Designing a minibinder against a bacterial DUF427 domain-containing protein

The target was a DUF427 domain-containing protein from bacteria.

Target sequence: MWKYTGRERPSFAEEPGPGQESVWDYPRPPEVVACDSLVEVQLGAAMLVSTRQSQRVLETASPPTYYLPPDAVDWSLLVKTADRSFCEWKGAATYWALAYDSKKVPVAWSYEGPSERFASIDGFLSCYPGRIACFVDGERVQPQPGEFYGGWVTSTIAGPVKGGPGTGHW

Starting binder, 79 residues: SIFLKKIEIEEPGWKLTMDVFLEDEGMDYIGKGQLVMASGKIHNFLIMLDSNNYKTAQEVIDKTLKVAFEFLEDIKAEQ

A model of the two together, with the target as the first chain:
């Protein structure tokens, strides 16, 4: 049972300023929303992704996760890793590392054949902002705290965000 | 977190290890583990289940095993 569903902000939620959105207004169950912001993912001088056609997954208490269309991704820069995951909401994920990284540390993931709710992100790539440089409208994205989360923290959202100590029940 | 079970299954050709638990007062049951193939290749995995869909620990354990075995079948098929 979800305690927070986006219908009412809890008392500890930060007041969003002009041009901000509150993560506490995001729904549960999660919603996928198209986004026309410029999203760039960079590898030094190389561009892994540049697109204005991303999808954002919005869930109460979490920063948005940006999913990027596969036709905008330079797949020659990525290789699959041996890692697997399954999320009951989205399905099984494929993990991707930079092709030149001898350690094959995952920097991104994608869902192939996700559930109907998430059909619009089928094959879309999302990246860990703490492991590869991600930008939204030119702003460098900060990573969501916590081992299990890949949300994108930008100045345009108001928190506090889920992922730190004591926030597991959010 | 609330521990539910540690699973270890060893067969010719592969070994599965997995911890099954409820994340910190959380809304997700977690299966976290590895499949190690005879080749020595290690496949780390994470399974996240919505706690609202499960009534008993045994249902959770059964589902995480089912998913882990689906990972195994996919790995075998990729040869």
């Amino acid at each position: 049972m979800w305690k927070y569903t986006g219908r009412e902000r809890p008392s500890f939620a930060e007041e969003p300023g002009p041009g901000q959105e509150s993560v506490w207004d995001y729904p549960r169950p999660p919603e996928v929303v198209a986004c026309d912001s410029l999203v760039e993912v960079q590898l030094g001088a190389a561009m892994l992704v540049s697109t204005r056609q991303s999808q954002r997954v919005l869930e109460t208490a979490s920063p948005p996760t940006y999913y990027l269309p596969p036709d905008a991704v330079d797949w020659s820069l990525l290789v699959k890793t041996a890692d697997r995951s399954f999320c009951e909401w989205k399905g099984a994920a494929t993990y991707w590392a930079l092709a030149y990284d001898s350690k094959k540390v995952p920097v991104a993931w994608s869902y192939e054949g996700p559930s109907e709710r998430f059909a619009s992100i089928d094959g879309f790539l999302s990246c860990y902002p703490g492991r590869i440089a991600c930008f939204v409208d030119g702003e460098r994205v900060q990573p969501q705290p916590g081992e299990f989360y890949g949300g994108w923290v930008t100045s345009t959202i108001a928190g506090p965000v889920k992922g730190g100590p004591g926030t597991g029940h959010w | 977190s609330i521990f539910l079970k540690k699973i270890e299954i060893e067969e010719p050709g592969w070994k599965l290890t997995m911890d099954v638990f409820l994340e910190d007062e959380g809304m997700d049951y977690i299966g976290k583990g590895q499949l190690v193939m005879a080749s020595g290749k290690i496949h780390n995995f994470l399974i996240m289940l919505d706690s609202n869909n499960y009534k008993t620990a045994q249902e959770v354990i059964d589902k995480t095993l089912k998913v882990a075995f689906e990972f195994l079948e996919d790995i075998k098929a990729e040869q």

Every effect on binding described here comes from a computed score of the interface, not from an experiment, and the structures are computed models too.

1. The first design carried two mutations, E25D in a binder loop and H43F on the binder's fourth strand. E25 had only brushed the target's G168 and H169, while H43 hydrogen-bonded to the backbone of the target's A82 and packed against it. Together the mutations were predicted to be neutral, so the starting design remained the best design so far. D25 formed a salt bridge with the target's K162, and F43 kept the packing on A82 but lost the hydrogen bond. A gain at one site may have offset a loss at the other, though the pair cannot show this.

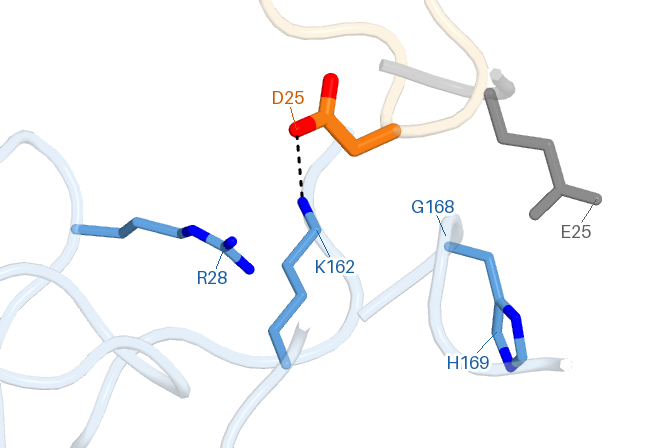
E25D with the target's R28, K162, G168 and H169, the old binder laid onto the new pose; old side chain gray, new one orange, target residues blue. Dashes in these pictures mark polar contacts in a single prediction; the text goes by what most predictions agree on, which may be fewer bonds.

2. The second design made one mutation to the starting binder, D24E, in the same loop. D24 made only a glancing contact with the target's G168. Computed binding did not move, and the starting design stayed in front. E24 touched G168 just as lightly. Both side chains are acidic and differ only in length, which probably explains why so little changed.

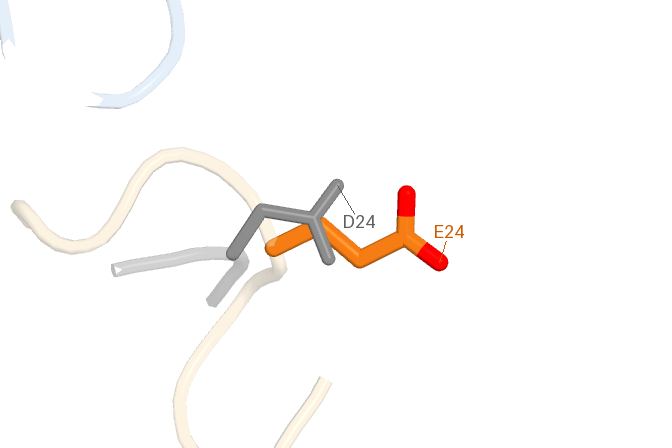
D24E in the binder loop, with no target residue close enough to be drawn.

3. Next came L46E and D50S, both on the fourth strand of the starting binder. L46 paired backbone to backbone with the target's R84 and F86, and its side chain packed on the target's F148. D50 used its own backbone to hydrogen-bond to the target's E88. The pair was predicted to be neutral, and neither mutation was kept. E46 lost the packing on F148, but every backbone hydrogen bond at both positions survived. Those bonds do not depend on side-chain identity, a likely reason the swap was tolerated.

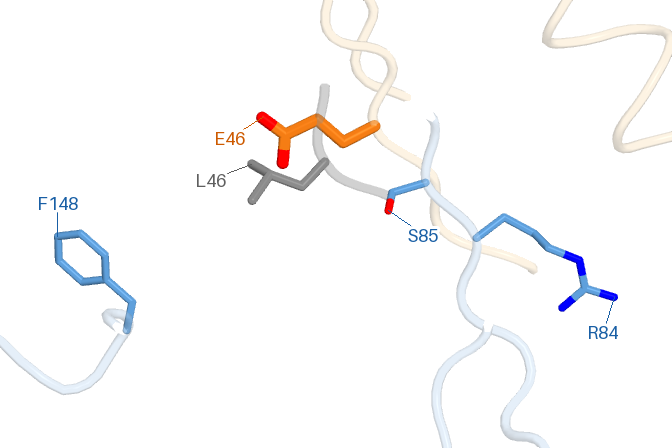
L46E with the target's R84, S85 and F148.

4. The fourth design put three mutations into the starting binder: F45S and L49F on the fourth strand, and Y54R in the loop that follows. F45 packed on the target's R84, L49 on the target's F86 and E88, and Y54 both packed on and hydrogen-bonded to E88. Computed binding went down sharply, and the starting design was retained. The model gave no trustworthy placement for the mutated binder, so its new contacts cannot be read. Serine is small and offers R84 no aromatic surface, which may have contributed, but the three changes were never separated.

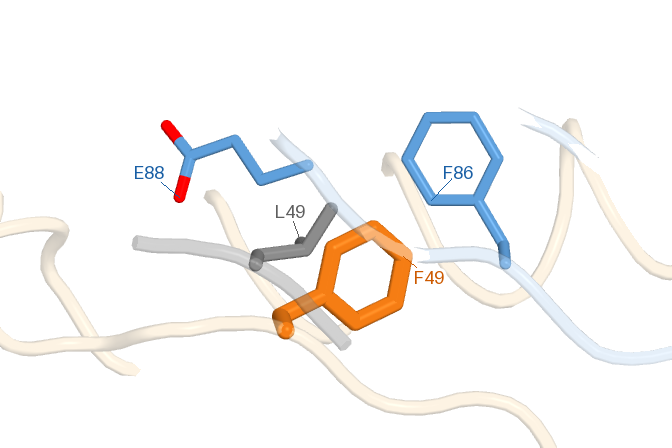
L49F with the target's F86 and E88.

5. The fifth design tested E78H, near the end of the binder's helix. In the starting binder, E78 formed a salt bridge with the target's R84. The mutation was predicted to be neutral and was not carried forward. H78 had no lasting contact with the target, but the binder's D74, also on the helix, now formed a salt bridge with R84. One acid probably stood in for the other.

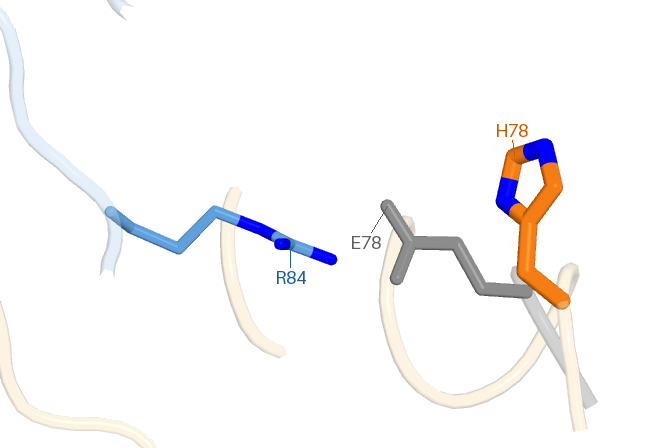
E78H with the target's R84.

6. Three neighbors on the fourth strand changed together in the next design: L46T, I47N and L49R. In the starting binder, L46 packed on the target's F148 besides its backbone pairing, I47 made slight contact with the target's F86, and L49 packed on F86 and E88. This combination was predicted to be strongly deleterious, leaving the starting design as the best so far. No reliable pose came out of the model. Replacing three greasy side chains with polar ones probably cost the strand its hydrophobic character. Since L46E had been tolerated alongside D50S, lost grease at 46 alone seems an unlikely cause.

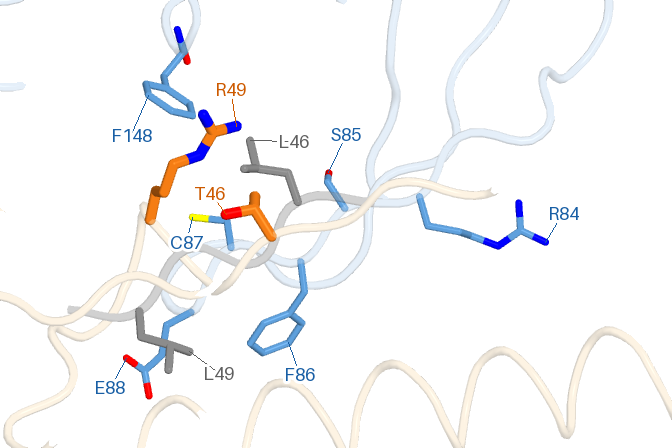
L49R and L46T with the target's R84, S85, F86, C87, E88 and F148, the variant laid onto the earlier design's pose.

7. The seventh design returned to I47 with a single, much gentler mutation, I47L. In the starting binder this side chain only grazed the target's F86. Computed binding went down, less drastically than in the previous design but clearly, and I47 was kept. L47 grazed F86 in the same way, and the binder's M27 even gained packing on the target's R28. The contacts therefore do not explain the loss. Leucine and isoleucine are equally greasy but differently shaped, so the fit within the binder itself may have suffered.

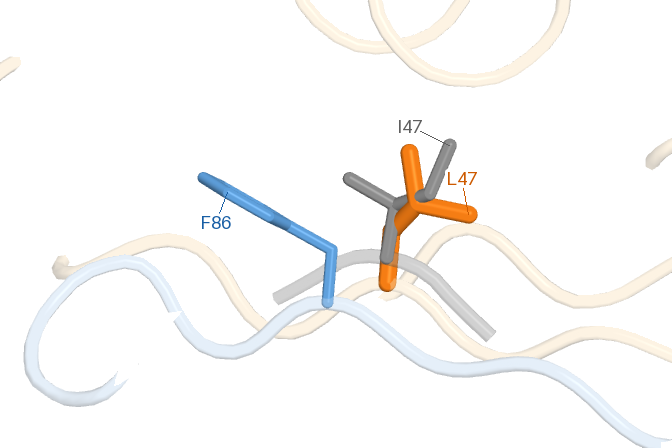
I47L with the target's F86.

8. Here E25D came back, this time paired with N53R in the loop after the fourth strand. E25 had only light contact with the target's G168 and H169, and N53 hydrogen-bonded to the target's E88. The pair was predicted to be beneficial, and this became the best design so far, with both mutations carried forward. D25 formed salt bridges with the target's R28 and K162, paired through its backbone with G168, and packed on H169. R53 packed on E88, M27 packed on R28, and L49 lost its contact with F86. An acid facing two basic residues is a plausible source of the gain, but the share owed to N53R is unknown.

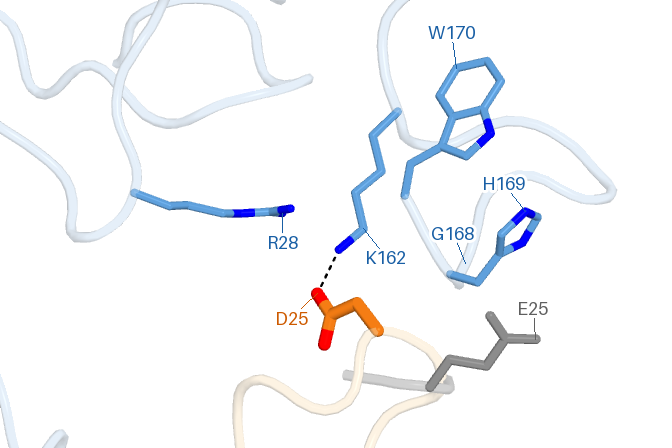
E25D with the target's R28, K162, G168, H169 and W170, the old binder laid onto the new pose.

9. On that new background, the ninth design combined L49N with R53N, the latter restoring the starting residue. L49 and R53 both packed on the target's E88. Computed binding fell a long way, and L49 and R53 stayed. The model offered no dependable pose. Because N53 had already served in the starting binder, suspicion falls on L49N, where a polar side chain replaced a greasy one, though the two were not tested apart.

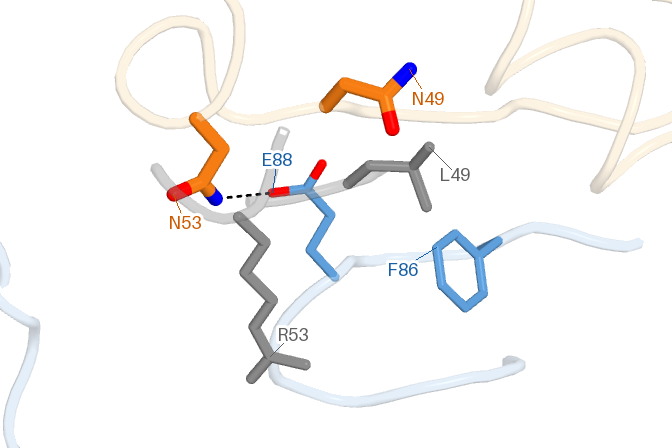
L49N and R53N with the target's F86 and E88.

10. The tenth design changed F45D, L46Y and Y54F. At this stage F45 packed on the target's R84, L46 paired through its backbone with R84 and F86, and Y54 packed on and hydrogen-bonded to E88. The set was predicted to be strongly deleterious, so none of it was adopted. Again no pose could be trusted. Aspartate's charge is opposite to that of R84, yet it lacks phenylalanine's broad aromatic surface, and that may have mattered more. The result still belongs to all three mutations together.

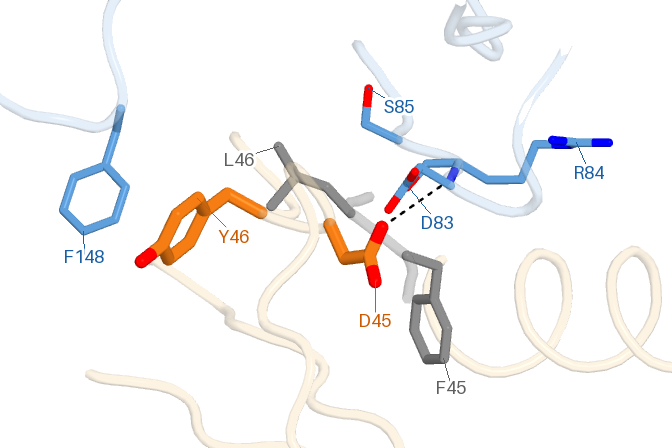
L46Y and F45D with the target's D83, R84, S85 and F148.

11. Two helix mutations followed, K63M and F71Y. K63 lay close to the target's E88 without firm contact, and F71 packed across the target's R84, S85 and F86. Computed binding dropped steeply, and the best design so far was unchanged. M63 lost its slight contact. Y71 still packed on R84 and hydrogen-bonded to the backbone of S85 and F86, so the contacts alone do not account for so large a drop. One possibility is that tyrosine's added polar group suited a greasy packing site poorly.

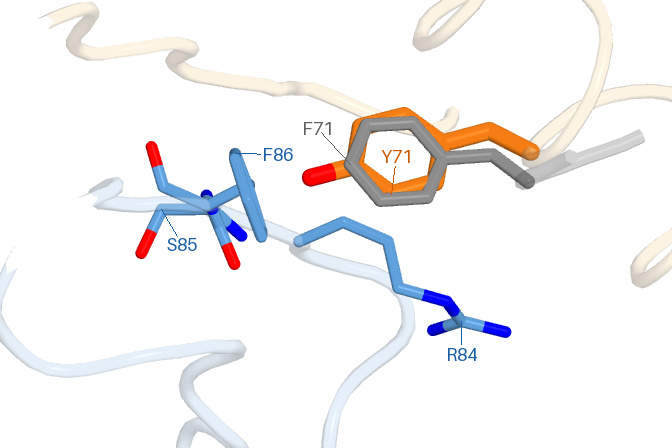
F71Y with the target's R84, S85 and F86.

12. This design combined D24E, R53N and V67I, the last on the helix. D24 packed on the target's G168, R53 on E88 and V67 on F86. The trio was predicted to be beneficial, and all three mutations went into a new best design so far. E24 and I67 kept their predecessors' contacts, and N53 regained its hydrogen bond to E88. Elsewhere F21 now packed on F148, and E23 hydrogen-bonded to Y149 and formed a salt bridge with K162, while D25 lost R28 and M48 lost C87. E23's new charge pairing may have helped, but no single mutation can claim the gain.

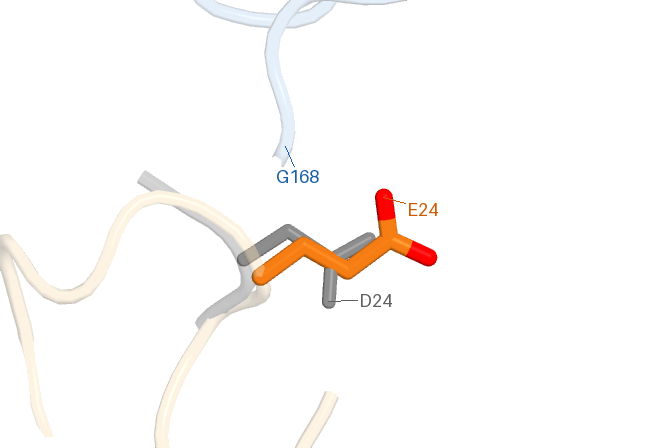
D24E with the target's G168, the old binder laid onto the new pose.

13. The thirteenth design made one mutation, L35F, on the binder's third strand. L35 had no lasting contact with the target. Computed binding went up, and L35F was carried into the best design so far. F35 did not touch the target either. Instead, E24 gained hydrogen bonds to the backbone of the target's G166 and T167, and packed on G166. The effect looks indirect: the larger aromatic side chain may have shifted packing inside the binder.

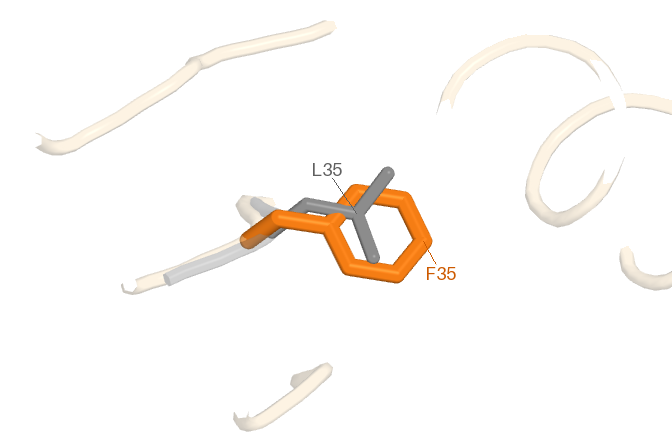
L35F on the third strand, with no target residue close enough to be drawn.

14. Next, E23S, N52E and Q58E were made together. E23 packed on and hydrogen-bonded to the target's Y149 and held a salt bridge with K162, N52 hydrogen-bonded to the backbone of the target's W2, and Q58 touched nothing on the target. The combination was predicted to be strongly deleterious and was dropped. None of the three new side chains held a lasting contact, and E24 lost its grip on G166. Serine has no charge to offer K162, a likely part of the damage.

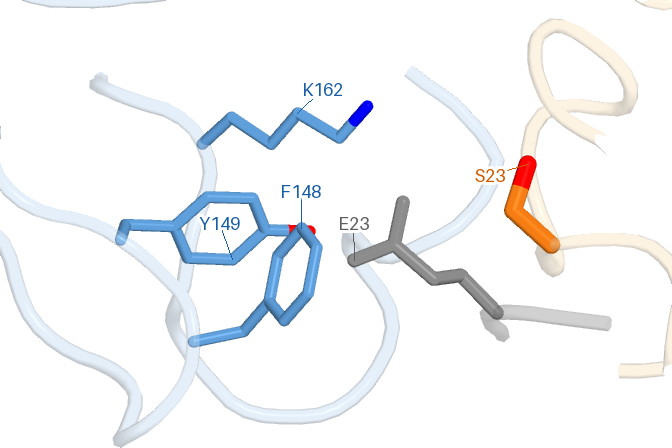
E23S with the target's F148, Y149 and K162.

15. The fifteenth design tested M48P alone, in the middle of the fourth strand. M48 paired backbone to backbone with the target's F86 and E88, and packed on C87 and Y149. Computed binding collapsed, and M48 was retained. The model gave no credible pose. Proline lacks the backbone N–H that other residues bring to strand pairing, which probably disrupted this edge.

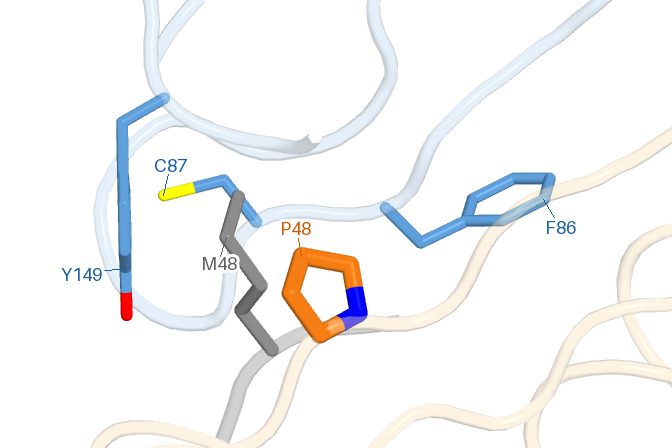
M48P with the target's F86, C87 and Y149.

The best design overall was therefore the thirteenth, carrying D24E, E25D, L35F and V67I relative to the start, with a large predicted improvement over it.

Best design: SIFLKKIEIEEPGWKLTMDVFLEEDGMDYIGKGQFVMASGKIHNFLIMLDSNNYKTAQEVIDKTLKIAFEFLEDIKAEQ

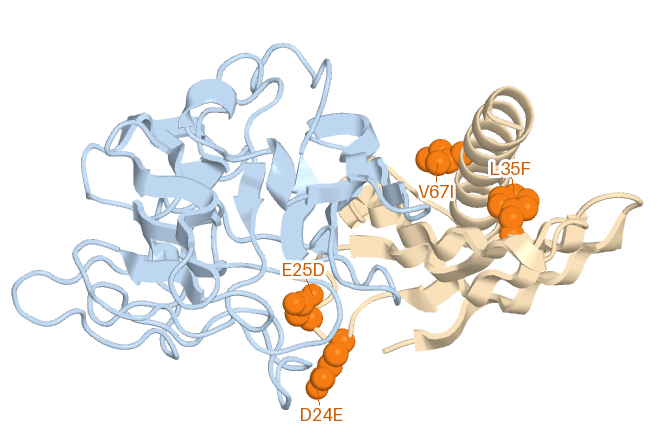
The whole final complex, target pale blue and binder pale orange, with the side chains that differ from the start as orange spheres.

What does this target want from a binder? First, the predictions favor a strand that pairs with the target's R84 to E88 through its backbone, as binder residues 44, 46, 48 and 50 did. Proline at 48 is the clearest thing to avoid, since it was tested alone.

Around that strand, they favor greasy or aromatic side chains: F45 over R84, L49 beside E88, and I67 and F71 against F86. Polar replacements at 45 and 49 appeared only in failing combinations, as did F71Y, so the warning is sound but not proven residue by residue. Position 46 seems more forgiving, and I47 is best left alone.

Second, they favor acids at 23, 24 and 25, near the target's K162 and its G166 to G168 loop. Aspartate at 25 was neutral in one pairing and part of a gain in another, so its value may depend on its surroundings.

Near the target's E88, Y54 is worth keeping, while 53 accepted either asparagine or arginine. The salt bridge from E78 to R84 looks replaceable. Finally, L35F is a reminder that a residue that never touches the target can still change the predicted interface.